Engineer: The target is a NUDIX hydrolase from Actinomycetospora: MSRENHLVLAVVTAPPGVLLLHRPGETPPAVLPGGRPEPRESPGATAERGCLEETRVRIRAGRQLGRSVVDGIATTYVAARPVSEPSPDEVAVSLQVAWYRLEQVDLVLPELWAPVREHLEKALRAM

The starting minibinder is: SADEQVEFYGEILARAIRMYDKYKAKYDAGDKTEEMKNKVRTYGRVVIRAGEEHKKAIKAALAQ

In silico complex, binder last:
């Protein structure tokens, strides 16, 4: 794994759905928040820092869901919950950040890695 | 925001059509792998679903 090719993505669930960044005009139209690890930074810490930087939502990282390699980039997926849960009717967080229901995730991130989608299905059902 | 929903689903639909056409062309040209079949199926489903959501958003915007 190269020194610059490691990404950590936060899979953040809450009652209104999955936290995604909307990318107008891009493909895919939405992406999971995250970042590149700093030196000696754990995947959980990376997910927490990256999500805060990109979305302003503070999260508490949970277990790693797994790793995938896409276009030479090793990607670690970390499950997480927001520290302060949004109310069910707070869909939009900002202009470019929102909570998406699973059926919307299927439209805006249709190639999501299957183990992560399976996690979303279980996690959102429990809510 | 009914108008925002029309724009949102319209953009998703347009991109899904482009992605479907791209992968379908590759499939028809001979790339019969399971990965390619899955991409065609995936974007085909997105076209249908996004089309239905776009139509609902248009009806809502006109009904206000």
């Amino acid at each position: 794994m190269s020194r610059e090719n490691h990404l950590v993505l936060a899979v953040v669930t809450a009652p209104p759905g999955v936290l995604l960044l909307h990318r107008p005009g891009e493909t895919p139209p939405a992406v999971l928040p995250g970042g590149r690890p700093e030196p000696r930074e754990s995947p959980g810490a990376t997910a927490e820092r990256g999500c805060l930087e990109e979305t302003r939502v503070r999260i508490r990282a949970g277990r790693q869901l797994g790793r995938s390699v896409v276009d030479g980039i090793a990607t670690t997926y970390v499950a997480a919950r927001p520290v302060s849960e949004p109310s069910p009717d707070e869909v939009a967080v900002s202009l470019q950040v929102a909570w998406y229901r699973l059926e919307q995730v299927d439209l805006v991130l249709p190639e999501l890695w299957a183990p992560v989608r399976e996690h979303l299905e279980k996690a959102l059902r429990a809510m | 925001s009914a108008d925002e929903q029309v724009e949102f689903y319209g953009e998703i639909l347009a991109r899904a059509i482009r992605m479907y056409d791209k992968y379908k062309a590759k499939y028809d040209a001979g790339d019969k792998t399971e990965e390619m079949k899955n991409k065609v199926r995936t974007y085909g489903r997105v076209v249908i679903r996004a089309g239905e959501e776009h139509k609902k958003a248009i009806k809502a915007a006109l009904a206000q």

Analyst: All structures and outcomes here are computed predictions, not measurements.

Engineer: What does I48->K do in the binder's second helix?

Analyst: It is predicted to be helpful, and becomes the baseline. Neither side chain keeps a contact with the target, and binder E11 loses a hydrogen bond to the backbone of target G25. The contacts don't explain the gain.

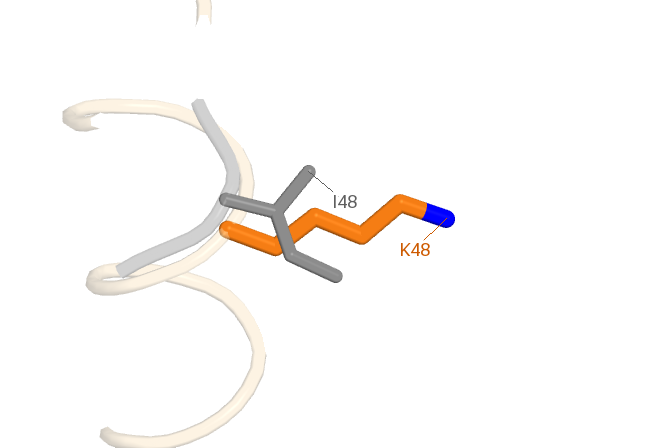
I48->K, with the old side chain gray and the new one orange; target residues, blue in close-ups, are too distant to appear here. Here and below, any dashes link polar atoms that lie close in one sampled model; only those that persist from model to model count as bonds in the text.

Engineer: And H54->F, further along that helix?

Analyst: Computed binding goes up, so the edit is kept. Position 54 has no lasting target contact either way, which suggests an indirect effect. Binder F8 gains packing against target V93, S94 and L95, while binder R15 stops packing against target G25 and binder R49 loses a hydrogen bond to the target's E103 backbone.

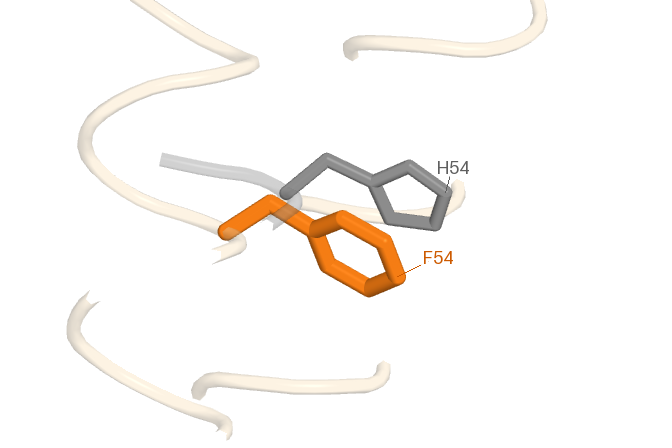
H54->F, with no target residue near enough to draw.

Engineer: What about E4->D/Y9->E in the first helix?

Analyst: The pair ranks far worse than the baseline, and the binder shifts on the target. Y9 rests against target L107, whereas E9 only grazes target V91 and Q104. Position 4 makes marginal contact in both forms. Trading an aromatic ring for a charge beside a leucine may be costly, but the edits aren't separated.

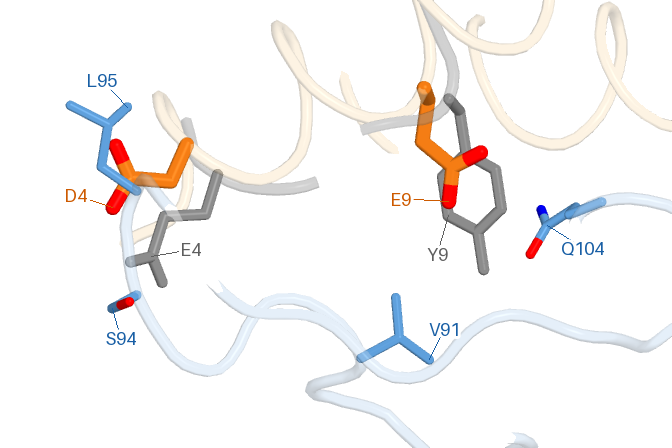
E4->D/Y9->E near target V91, S94, L95 and Q104, with the old binder laid onto the new pose.

Engineer: How does L13->H/R15->H fare, also in the first helix?

Analyst: Predicted binding is improved, and both edits join the baseline. Position 13 stays out of steady contact. R15 hydrogen-bonds to target H22 and the E26 backbone; H15 instead bonds to and packs against target T27, keeping the contact with P29. Binder E11 now bonds to target H22, and binder Y9 to target Q104. Binder F8 trades target V93, S94 and L95 for V108. The compact histidine may suit the T27 loop, though neither edit can take sole credit.

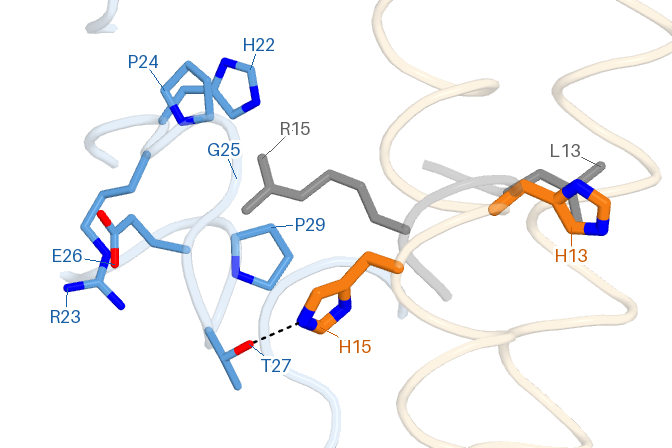
L13->H/R15->H with target H22, R23, P24, G25, E26, T27 and P29.

Engineer: What happens with E11->H?

Analyst: It ranks worse and is dropped. In the baseline, E11 lies against target P24 and hydrogen-bonds to target H22 and the G25 backbone. Histidine keeps only the P24 contact, probably because its ring cannot reproduce the carboxylate's hydrogen-bonding geometry.

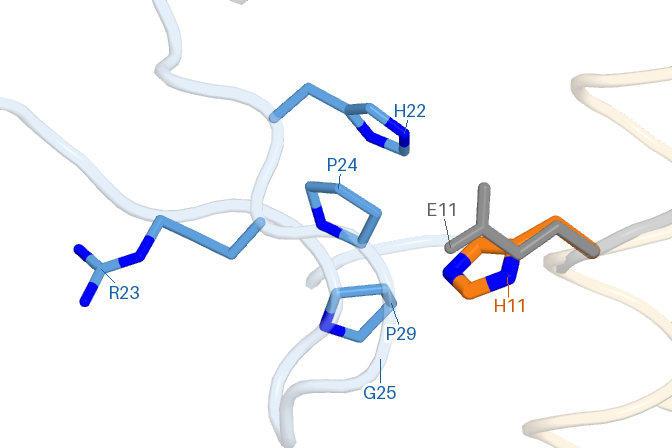
E11->H beside target H22, R23, P24, G25 and P29.

Engineer: And I12->F/Y43->H, one edit in each helix?

Analyst: That step is predicted to be very harmful, so the baseline stands. I12 nestles among target P29, L107 and V108, while Y43 lies against target P110 and E111 and hydrogen-bonds to the latter. The variant cannot be placed reliably, so its contacts are unknown. Crowding at 12 or lost reach at 43 could be responsible.

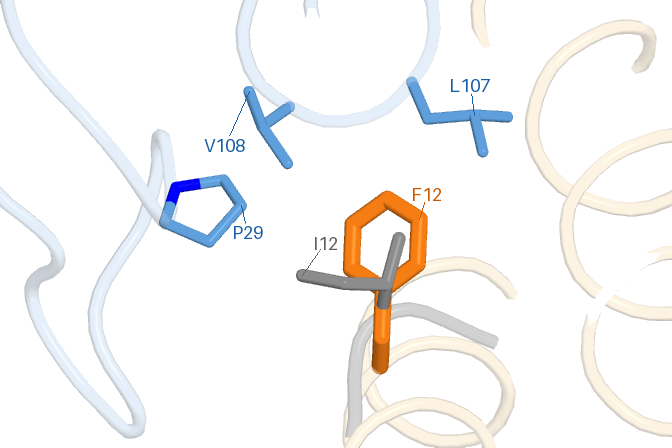
I12->F with target P29, L107 and V108.

Engineer: What does F8->Y do?

Analyst: Computed binding goes down sharply, and phenylalanine stays. F8 packs against target H22, Y100 and V108; tyrosine retains only H22, and binder Y9 loses its hydrogen bond to target Q104. The added hydroxyl seems to fit poorly in this largely nonpolar spot.

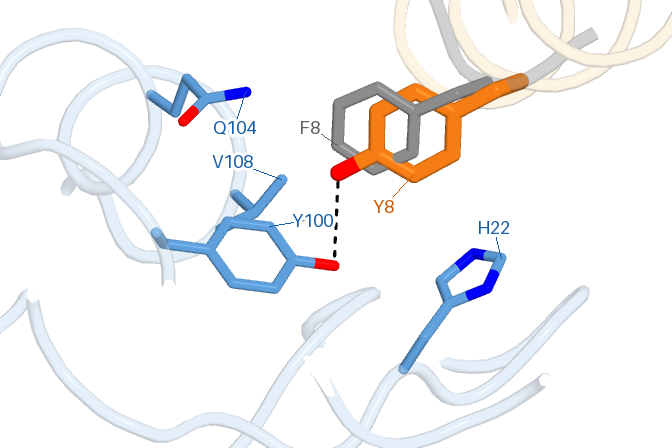
F8->Y among target H22, Y100, Q104 and V108.

Engineer: How about E11->H/Y43->V?

Analyst: It ranks far worse and is discarded. No dependable binding position emerges. The pair removes the glutamate that bonds to target H22 and G25, and the tyrosine that meets target P110 and E111. Since E11->H alone costs less, the short valine probably adds to the damage.

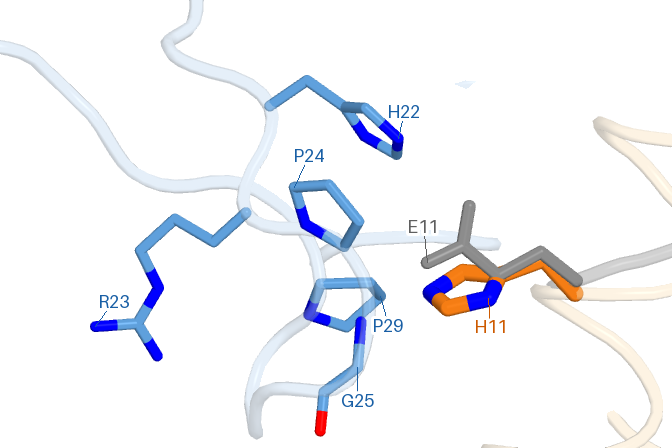
The E11->H edit of this pair, with target H22, R23, P24, G25 and P29.

Engineer: What comes of reversing a charge with E53->K?

Analyst: It is predicted to be neutral, and E53 is retained. Either side chain just brushes target L107 from the second helix, so its charge apparently matters little.

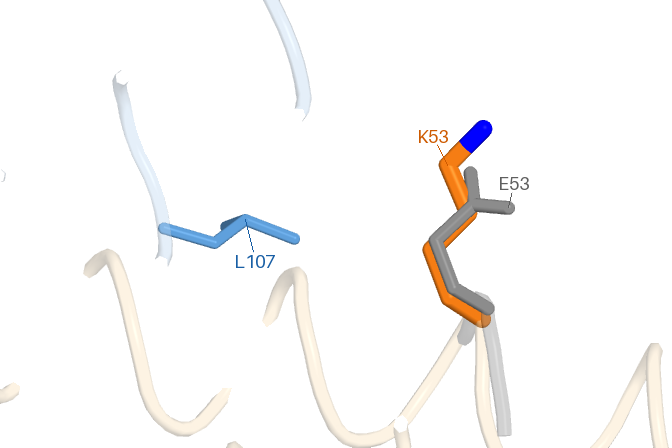
E53->K near target L107.

Engineer: And V46->L, in the same helix?

Analyst: Predicted binding is greatly reduced, so valine stays. Both residues sit against target L107 and P110, and the contacts alone don't account for the loss. The space may suit a short, branched valine and leave too little room for leucine.

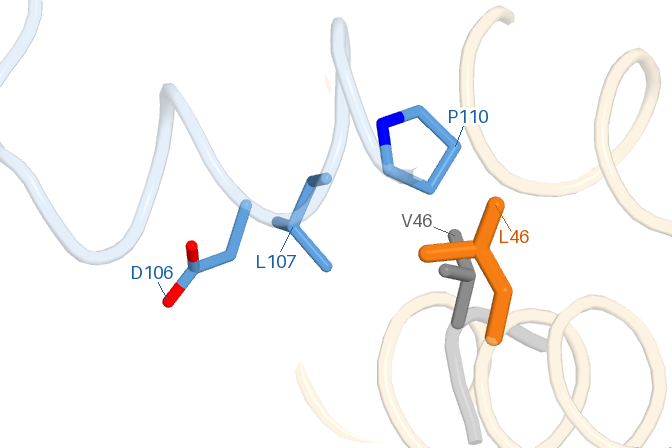
V46->L beside target D106, L107 and P110.

Engineer: What does R49->T change?

Analyst: Predicted binding is essentially unchanged, and the edit isn't adopted. In the baseline, R49 only skims target L107, and its starting salt bridge to target D106 is absent. Threonine packs against that leucine without an evident benefit.

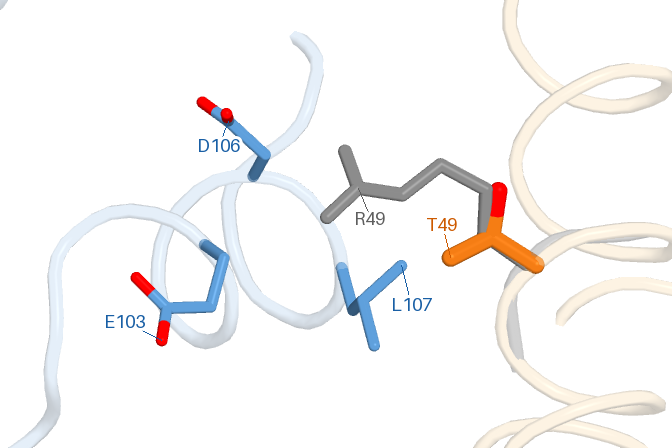
R49->T with target E103, D106 and L107.

Engineer: How does H15->M/K39->R compare?

Analyst: It is predicted to be deleterious and is left out. M15 still contacts target T27 and P29 but lacks the hydrogen bond to T27, while R39 preserves the salt bridge to target E111. Binder Y9 loses its bond to target Q104, and binder I12 its contact with target P29, although binder R49 gains a bond to the target's E103 backbone. The lost hydrogen bonds may matter, but either edit could be at fault.

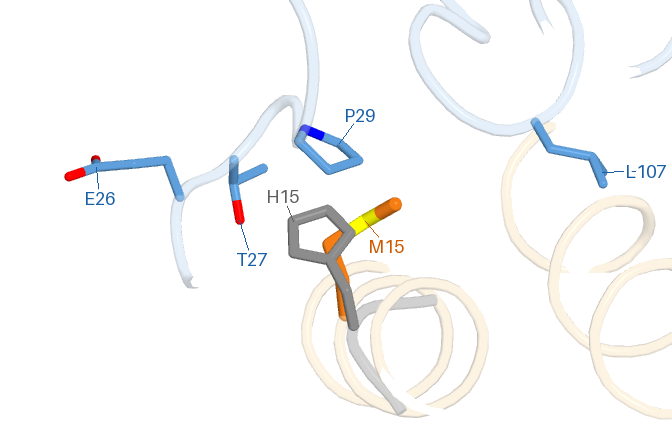
H15->M with target E26, T27, P29 and L107.

Engineer: What about V46->Y?

Analyst: Computed binding goes down steeply, and the baseline holds. Valine fits against target L107 and P110, whereas the tyrosine variant has no trustworthy placement. Together with the leucine result, this suggests a tight size limit.

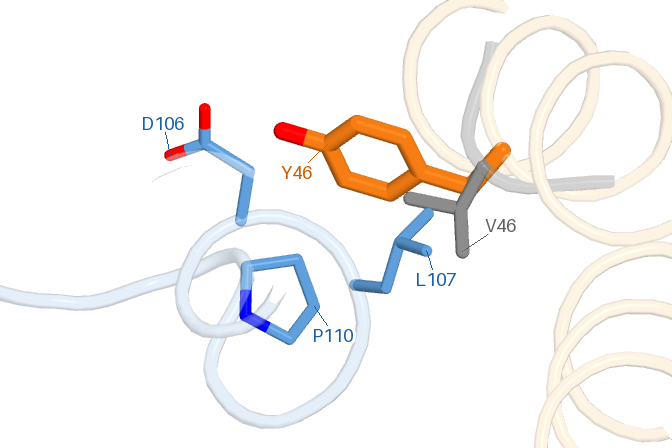
V46->Y beside target D106, L107 and P110.

Engineer: And Q5->M, early in the first helix?

Analyst: It is predicted to be harmless, with no clear gain, so Q5 remains. Neither glutamine nor methionine engages the target consistently.

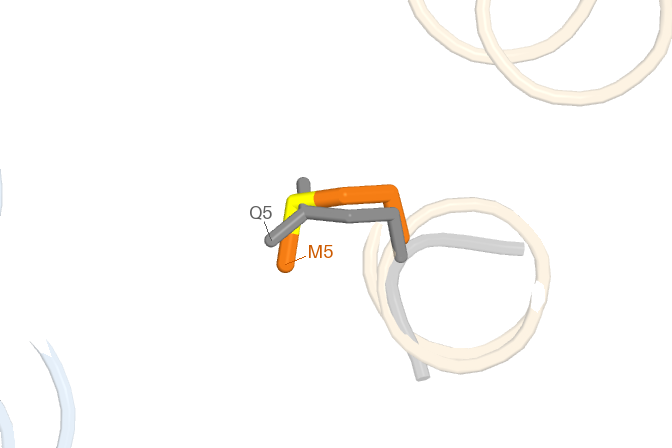
Q5->M, with no target residue within drawing distance.

Engineer: What is the outcome of K39->Q/V46->E?

Analyst: Predicted binding is much reduced, and neither edit is kept. The variant's position on the target is uncertain. Glutamine lacks the charge for K39's salt bridge to target E111, and glutamate brings a charge where V46 meets nonpolar target L107 and P110. Both could hurt, and this step cannot divide the blame.

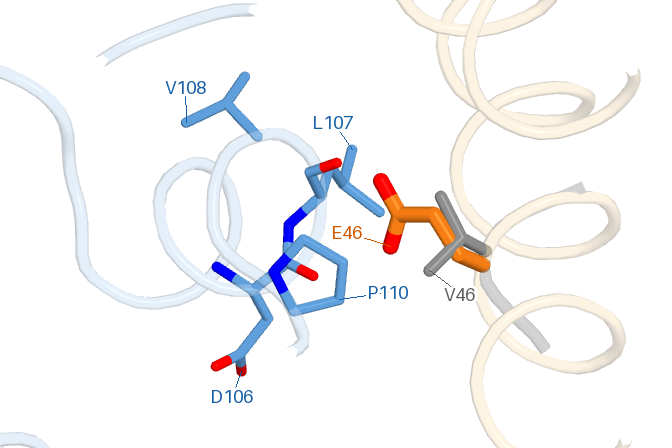
V46->E near target D106, L107, V108 and P110, with the variant laid onto the earlier design's pose.

Engineer: How does Y43->N do?

Analyst: It ranks worse, so tyrosine stays. Y43 covers target P110 and E111 and hydrogen-bonds to the glutamate, which asparagine scarcely reaches. A small polar group apparently cannot replace the ring's surface and length.

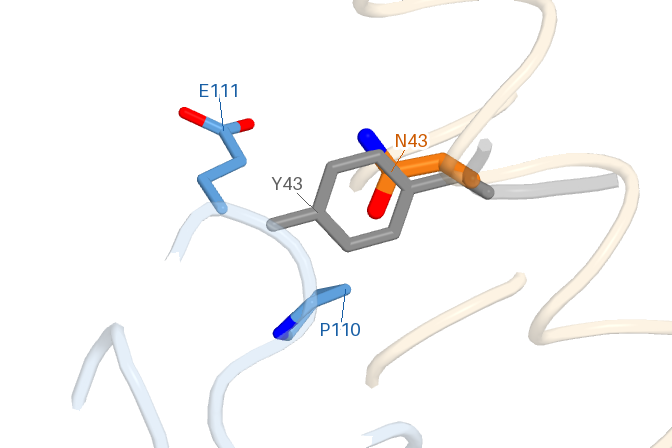
Y43->N with target P110 and E111.

Engineer: And H13->L/M36->I?

Analyst: The pair ranks about the same, leaving the baseline in place. Neither position holds a target contact before or after. Restoring L13 without apparent cost hints that R15->H drives the earlier gain, though the accompanying M36->I leaves that unproven.

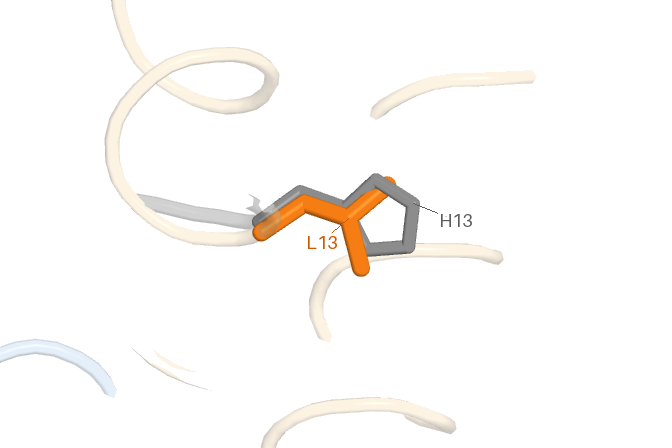
H13->L, with no target residue close enough to show.

Engineer: Which design is best overall?

Analyst: The one carrying L13->H/R15->H/I48->K/H54->F. It ranks far better than the start, and its interface is predicted with confidence. Its sequence is: SADEQVEFYGEIHAHAIRMYDKYKAKYDAGDKTEEMKNKVRTYGRVVKRAGEEFKKAIKAALAQ

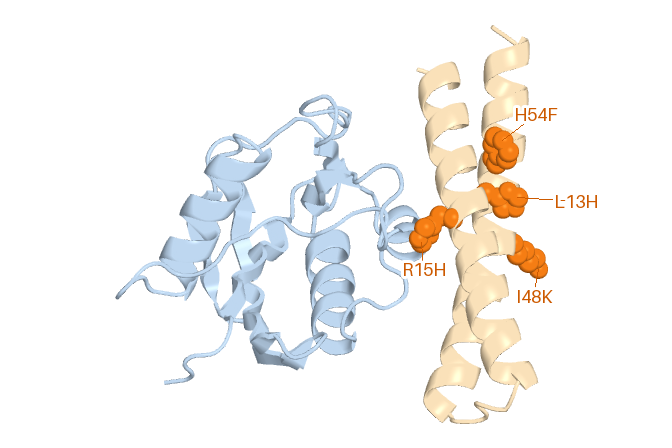
The final complex, with the target pale blue, the binder pale orange and side chains that differ from the start as orange spheres.

Engineer: What does this target want from a binder?

Analyst: The predictions favor closely fitted nonpolar side chains bordered by polar contacts. On the binder's first helix, that means phenylalanine at 8 against target H22, Y100 and V108, and isoleucine at 12 against target P29, L107 and V108. Tyrosine at 9 packs against target L107 and bonds to Q104. Glutamate at 11 bonds to target H22 and the G25 backbone, while histidine at 15 bonds to target T27, which binder M19 also touches.

On the second helix, they favor a small valine at 46 against target L107 and P110, with binder T42 and Y43 sharing that proline. Target E111 is held by the Y43 hydrogen bond and a positive charge at binder position 39. Binder K48 and F54 are favored too, for reasons the contacts leave open, while positions 5, 13, 36, 49 and 53 tolerate the substitutions tried.

The predictions argue against a hydroxyl on the ring at 8, histidine at 11, a short side chain at 43 and extra bulk at 46. From paired edits only, they also caution against acidic residues at 9 or 46, an aromatic ring at 12, methionine at 15 and losing the charge at 39.